Interviewer: The target is a putative ABC transporter ATP-binding protein from Actinoplanes, possibly one domain of it: MPVLTATAAGVRHHRRWLFHDLDVTVSPGDKVAIIGPPGSGRTTVLLALTRRFRLSAGQVQLDGAAALGHVPGVSEPENVLTAAELVRERSLLEGRPPRQQVDWHGLDPALRGFELSPYQRQVLGLIQAQVAQPQLIALDAIDEGLNAAEREQLQALIDEIAATGVAVLMTARDIDETRVATVIRLGGDQ

The starting design is a 63-residue minibinder: MTKEEIEEKIEELLRENPEFKDYKVIPIGSYLVLVWPGYEPLIFSSRKILYKFLKFLLLFFKN

The two are predicted to dock like this:
């Protein structure tokens, strides 16, 4: 049973399609990448596919919860709060009791938002997204500001999460396409 | 801009644009949650980011 179905989905901007006629089906545990150059609309597609951006055409159906992780310009850590405080606040937002044990994946929970590297922001975003126990997690710009080792570490964590049956939707300029089931390619014509 | 100035700008933006008539901003802890009918809530970590996003949305309302 799919967790996400997009049918003929499109978004217009100034009489031009950012994207259109997008058909995609995401199954449990699938990894899906949205790739393209800067300004191609990757974040907008990610938000539209998670029903957080108004479509101009078509429809998107979610079966279960889709949670956002790190989405620059939308979902970013507050500068002055610690990672531990940020996870606790996400639990309150989701109406969940604070977890007594959190797998931090090597992230120091005492680091404040302004101290987090781009990699650490992605890891924190994944931890925060898991609070909702979602069927799908969406991550934005998974390549931005990460070196090669960090990209592999993040991809390995994504692979672990997907192996539990959680679908993962991610954006990047480019990606190792052998690591995903589906690639949505966007042009750089805006 | 101060937090108060940004909050005023957000309130003005929502009030002055009919396309936002059913949009609401709910502060929860350190987050600002944007809610509108038929869509999933958006969670923003700061008032400045929310303001920029609302201005971005206006670009799409006319086309």

Where do they meet?

Designer: The binder's loop from Trp36 to Pro41 follows the target's Arg51 to Arg54 loop. Its strands cover the target's Glu89, Leu93 and Val74, and its second helix reaches the target's Phe53, Val11 and His13. Every structure and binding effect here is computed, not measured.

Interviewer: What happens with the binder mutant Y39R+F53W?

Designer: Computed binding goes down sharply. The binder's loop residue Tyr39 lay against the target's Arg51, Phe53 and Arg54, and its helical Phe53 against the target's Leu47 and Val74. The mutant cannot be placed reliably. Charge repulsion or the bulkier tryptophan could each be responsible.

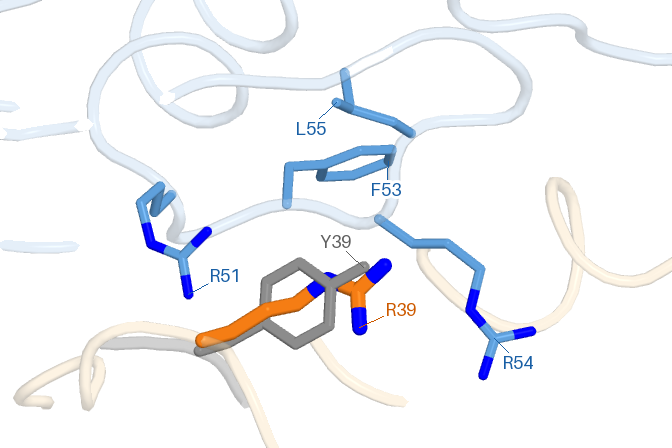
Y39R beside the target's Arg51, Phe53 and Arg54, with the old side chain gray, the new one orange and target residues blue. Throughout, dashed lines are the polar contacts of just the one model drawn; a bond that most other predictions lack is treated as absent in the text.

Interviewer: And F60R?

Designer: It also sends computed binding far down. Phe60, on the second helix, rested on the target's Val11, His13 and Phe53. With arginine, no dependable binding mode emerges, suggesting that this largely nonpolar patch tolerates a charge poorly.

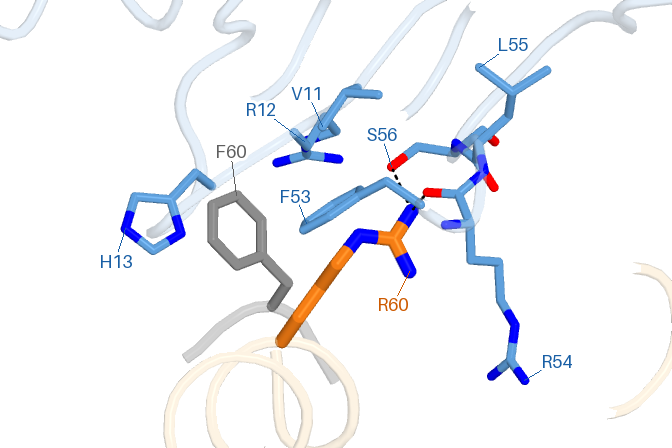
F60R with the target's Val11, Arg12, His13 and Phe53.

Interviewer: What does Y31F do?

Designer: Computed binding goes up, making this the best design so far. Tyr31, on the second strand, touched the target's Glu89 and Leu93 and hydrogen-bonded to its Gln128. Phenylalanine gives up that bond, keeps the other contacts and adds the target's Arg90, while the binder's Asn63 leaves the target's His14. Without the hydroxyl, the ring may settle better against this helix.

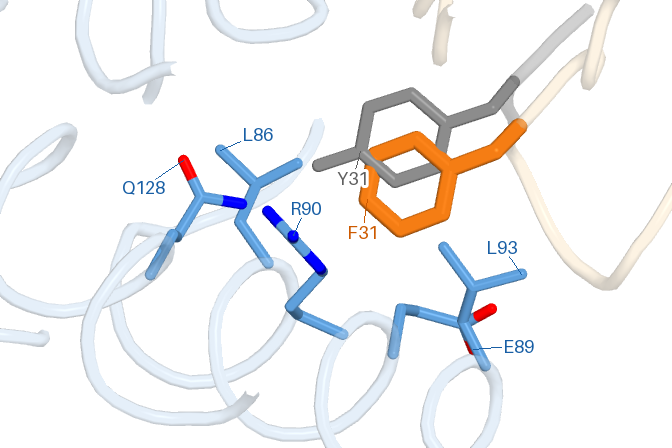
Y31F among the target's Glu89, Arg90, Leu93 and Gln128.

Interviewer: How does L42D+F53W fare on that background?

Designer: Computed binding goes down steeply. The binder's Leu42, on the third strand, leaned on the target's Arg52, and its Phe53 on the target's Val74. The new arrangement is too uncertain to read. Aspartate might pair with arginine, but it removes nonpolar surface and favors strands poorly. F53W now features in two large drops, though never alone, so the cause stays open.

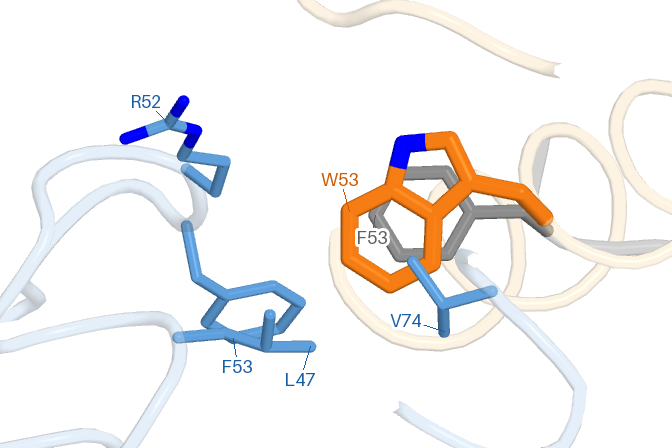
F53W near the target's Leu47, Arg52, Phe53 and Val74.

Interviewer: What about F31W?

Designer: Down goes computed binding, so Phe31 stays. Tryptophan still meets the target's Glu89 and Leu93 but misses its Arg90. The larger ring probably fits less snugly.

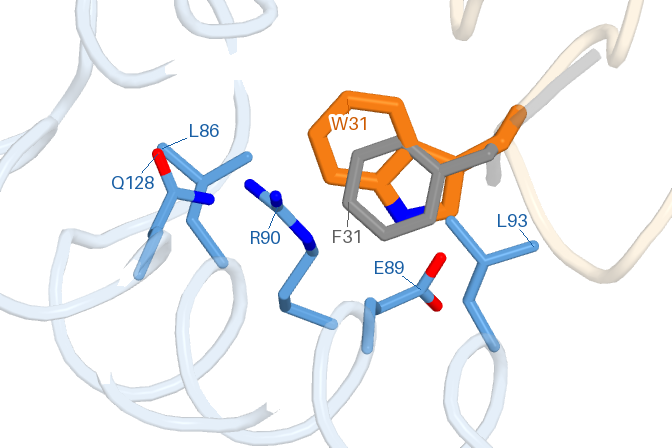
F31W with the target's Glu89, Arg90 and Leu93.

Interviewer: And L59I?

Designer: Computed binding holds about level. Leu59, on the second helix, only grazed the target's His13. Isoleucine makes fuller contact with no evident benefit, and the edit is not kept.

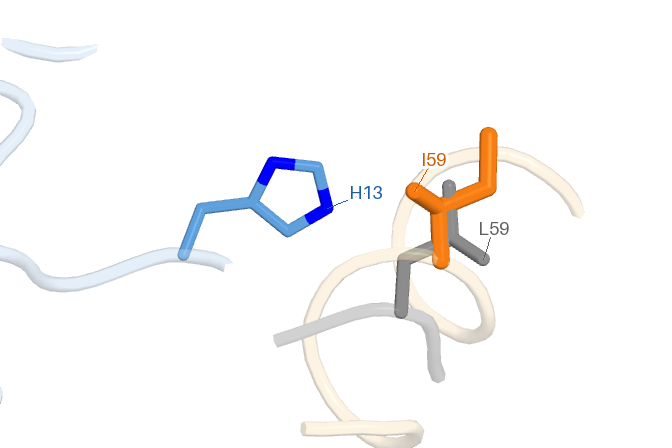
L59I next to the target's His13.

Interviewer: What comes of V33P+F60H?

Designer: Computed binding goes down a long way, and the binder's position becomes uncertain. Val33, on the second strand, brushed the target's Leu93, while Phe60 in the best design so far touches the target's Val11, Arg12, His13, Leu18 and Phe53. Proline removes a backbone hydrogen-bond donor that strands often need, and histidine is more polar than phenylalanine. Either could hurt.

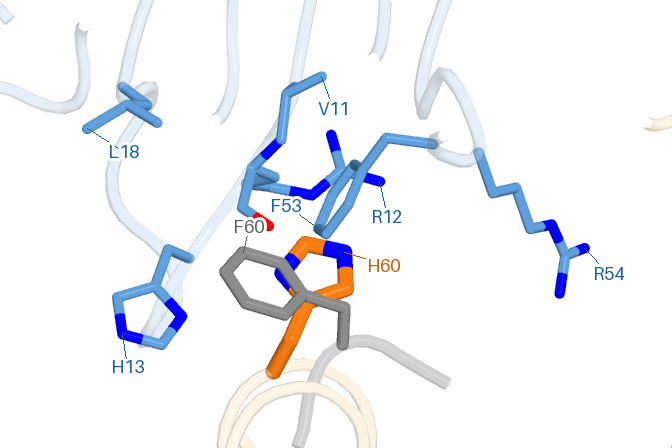
F60H amid the target's Val11, Arg12, His13, Leu18 and Phe53.

Interviewer: How about K55Q+F61W?

Designer: Computed binding goes up, and both second-helix edits are carried forward. Position 55 has no lasting target contact either way, and Trp61 only skims the target's Arg54, where Phe61 sat against it. The binder's Asn63 gains a backbone hydrogen bond to the target's His14, while its Tyr39 and Phe56 lose the target's Phe53. These mixed shifts don't clearly explain the gain or single out either edit.

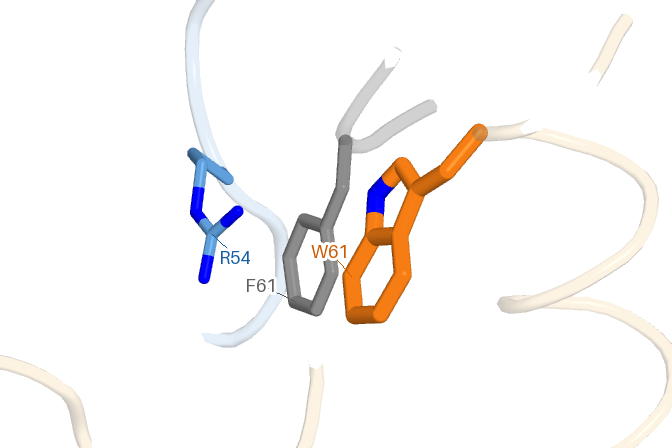
F61W beside the target's Arg54.

Interviewer: What is the effect of F44Y?

Designer: It takes computed binding down heavily. Either ring at this third-strand position touches the target's Val74, but the binder's Ser30 loses a backbone hydrogen bond to the target's Glu89. The added hydroxyl may be awkward to bury, displacing the binder.

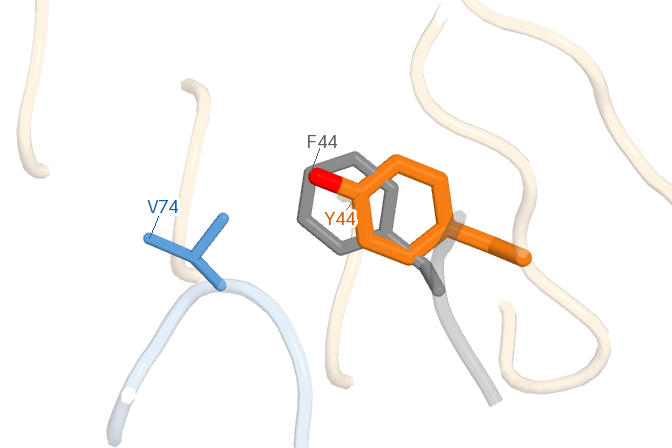
F44Y next to the target's Val74.

Interviewer: And F60Y?

Designer: Computed binding goes down. Tyrosine retains the target's Val11, His13, Leu18 and Phe53 but loses its Arg12. The binder's Tyr39 and Trp61 regain contact with the target's Phe53 and Arg54, respectively, without making up the difference. As with arginine, added polarity seems unwelcome here.

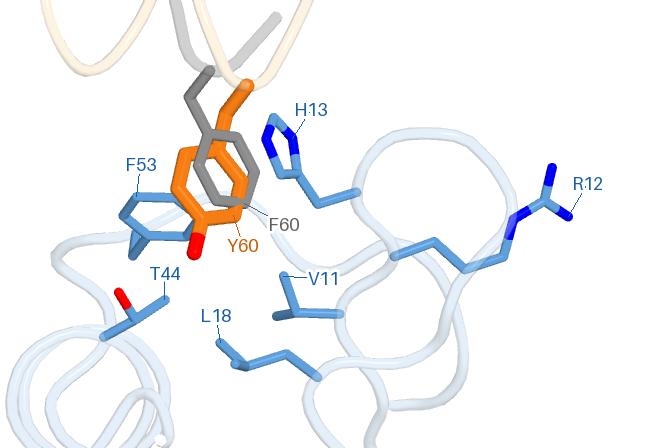
F60Y with the target's Val11, Arg12, His13, Leu18 and Phe53.

Interviewer: What happens with E7K+R47Y?

Designer: Computed binding goes up, giving a new best design so far. These positions, on the first and second helices respectively, make no persistent target contact before or after. The binder's Ser30 now nestles against the target's Glu89, so the effect may be indirect, and neither edit can be credited alone.

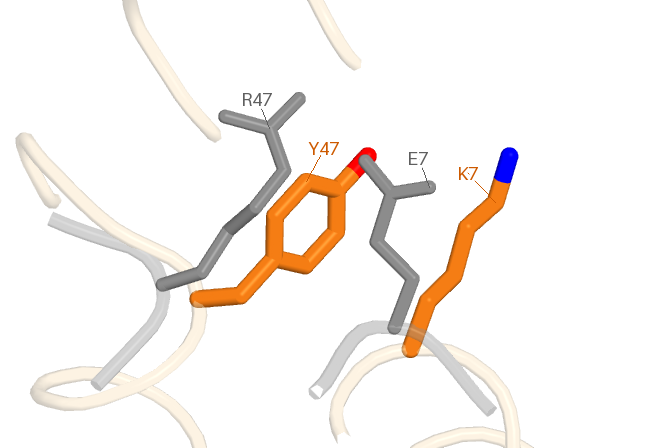
E7K+R47Y, with no target residue near enough to draw.

Interviewer: What about G38V?

Designer: With valine, computed binding goes down. This loop position keeps its backbone hydrogen bond to the target's Arg51, but the binder's Glu40 loses touch with the target's Leu62. Glycine allows backbone angles that valine resists, so the loop may be strained.

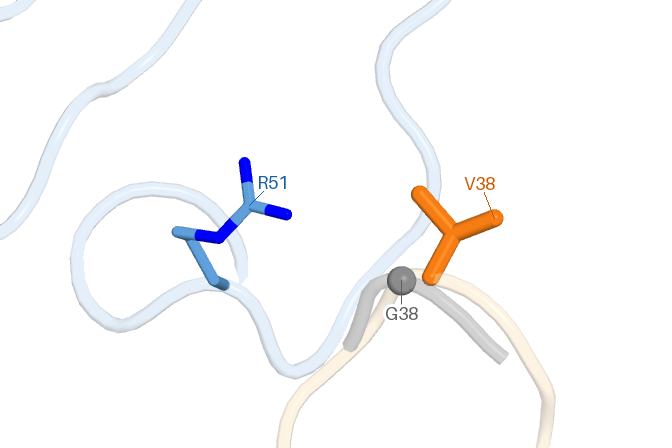
G38V beside the target's Arg51.

Interviewer: And L32K+P41D?

Designer: Computed binding goes down for this pair. Position 32, on the second strand, has no stable target contact in either form, and loop position 41 keeps its backbone hydrogen bond to the target's Arg52. However, the binder's Ser30, Ile49 and Phe60 lose close contact with the target's Glu89, Glu76 and Thr44, respectively. Either edit might disturb the binder's shape.

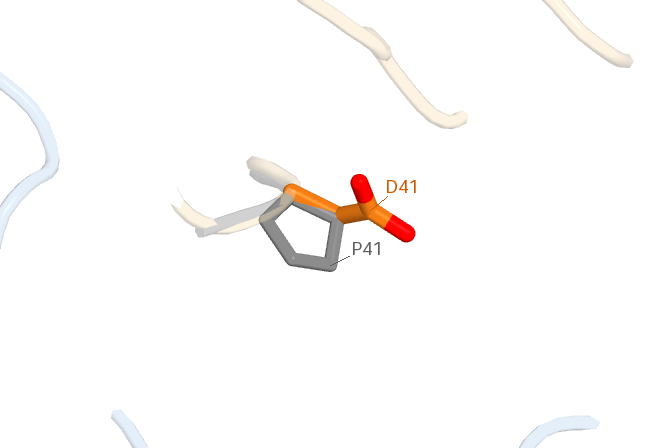
P41D, with no target residue within drawing range.

Interviewer: How does F31T do?

Designer: Computed binding goes far down. Threonine reaches the target's Glu89 and Leu93 but not its Arg90, and the binder's Ser30 and Glu40 loosen from the target's Glu89 and Leu62. This small polar side chain probably leaves the ring's space unfilled.

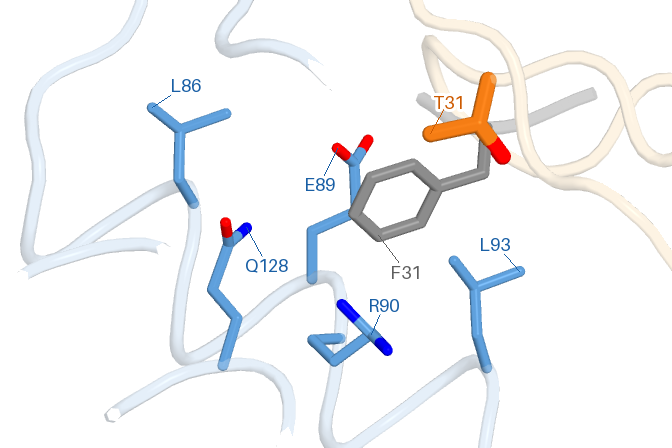
F31T among the target's Glu89, Arg90 and Leu93.

Interviewer: What does L13I+W36A do?

Designer: Computed binding is essentially unchanged, and neither edit is kept. Position 13, on the first helix, has no regular target contact. Alanine at loop position 36 gives up tryptophan's contact with the target's Arg52. The binder's Tyr39 also loses the target's Arg51, while its Phe31 gains the target's Leu86. Trp36 may be dispensable, unless these changes offset one another.

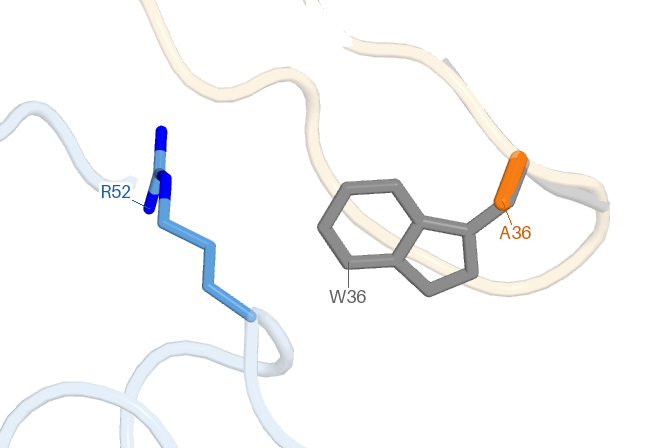
W36A near the target's Arg52.

Interviewer: Which design comes out best overall?

Designer: The one carrying E7K+Y31F+R47Y+K55Q+F61W. Its computed binding is far above the start's, and its interface is confidently predicted: MTKEEIKEKIEELLRENPEFKDYKVIPIGSFLVLVWPGYEPLIFSSYKILYKFLQFLLLFWKN

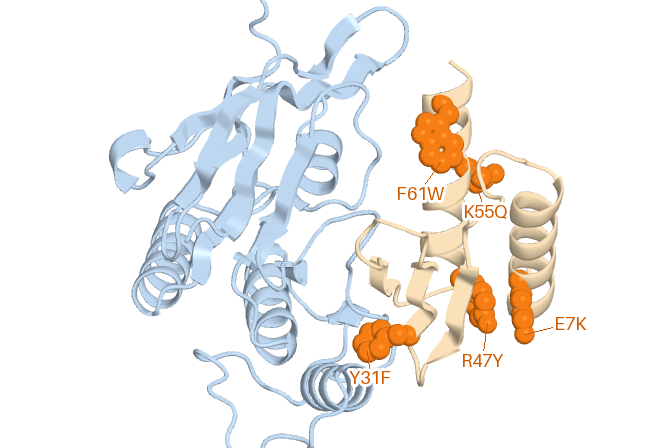
The whole final complex, with the target pale blue, the binder pale orange and side chains that differ from the start as orange spheres.

Interviewer: So what does this target want from a binder?

Designer: The predictions favor phenylalanine at three binder positions: 31, against the target's Glu89, Arg90 and Leu93; 44, against its Val74; and 60, against its Val11, His13, Leu18 and Phe53. They also favor glycine at 38, in a loop that hydrogen-bonds through its backbone to the target's Arg51 and Arg52. The binder's Tyr39, Leu42 and Phe53 look worth keeping, though they change only in paired edits, and the pairs K55Q+F61W and E7K+R47Y help for unclear reasons.

The predictions argue against a hydroxyl on any of those three rings, a much larger or smaller residue at 31, and a positive charge at 60. Although this site is rich in arginine and glutamate, it appears to reward well-fitted nonpolar rings.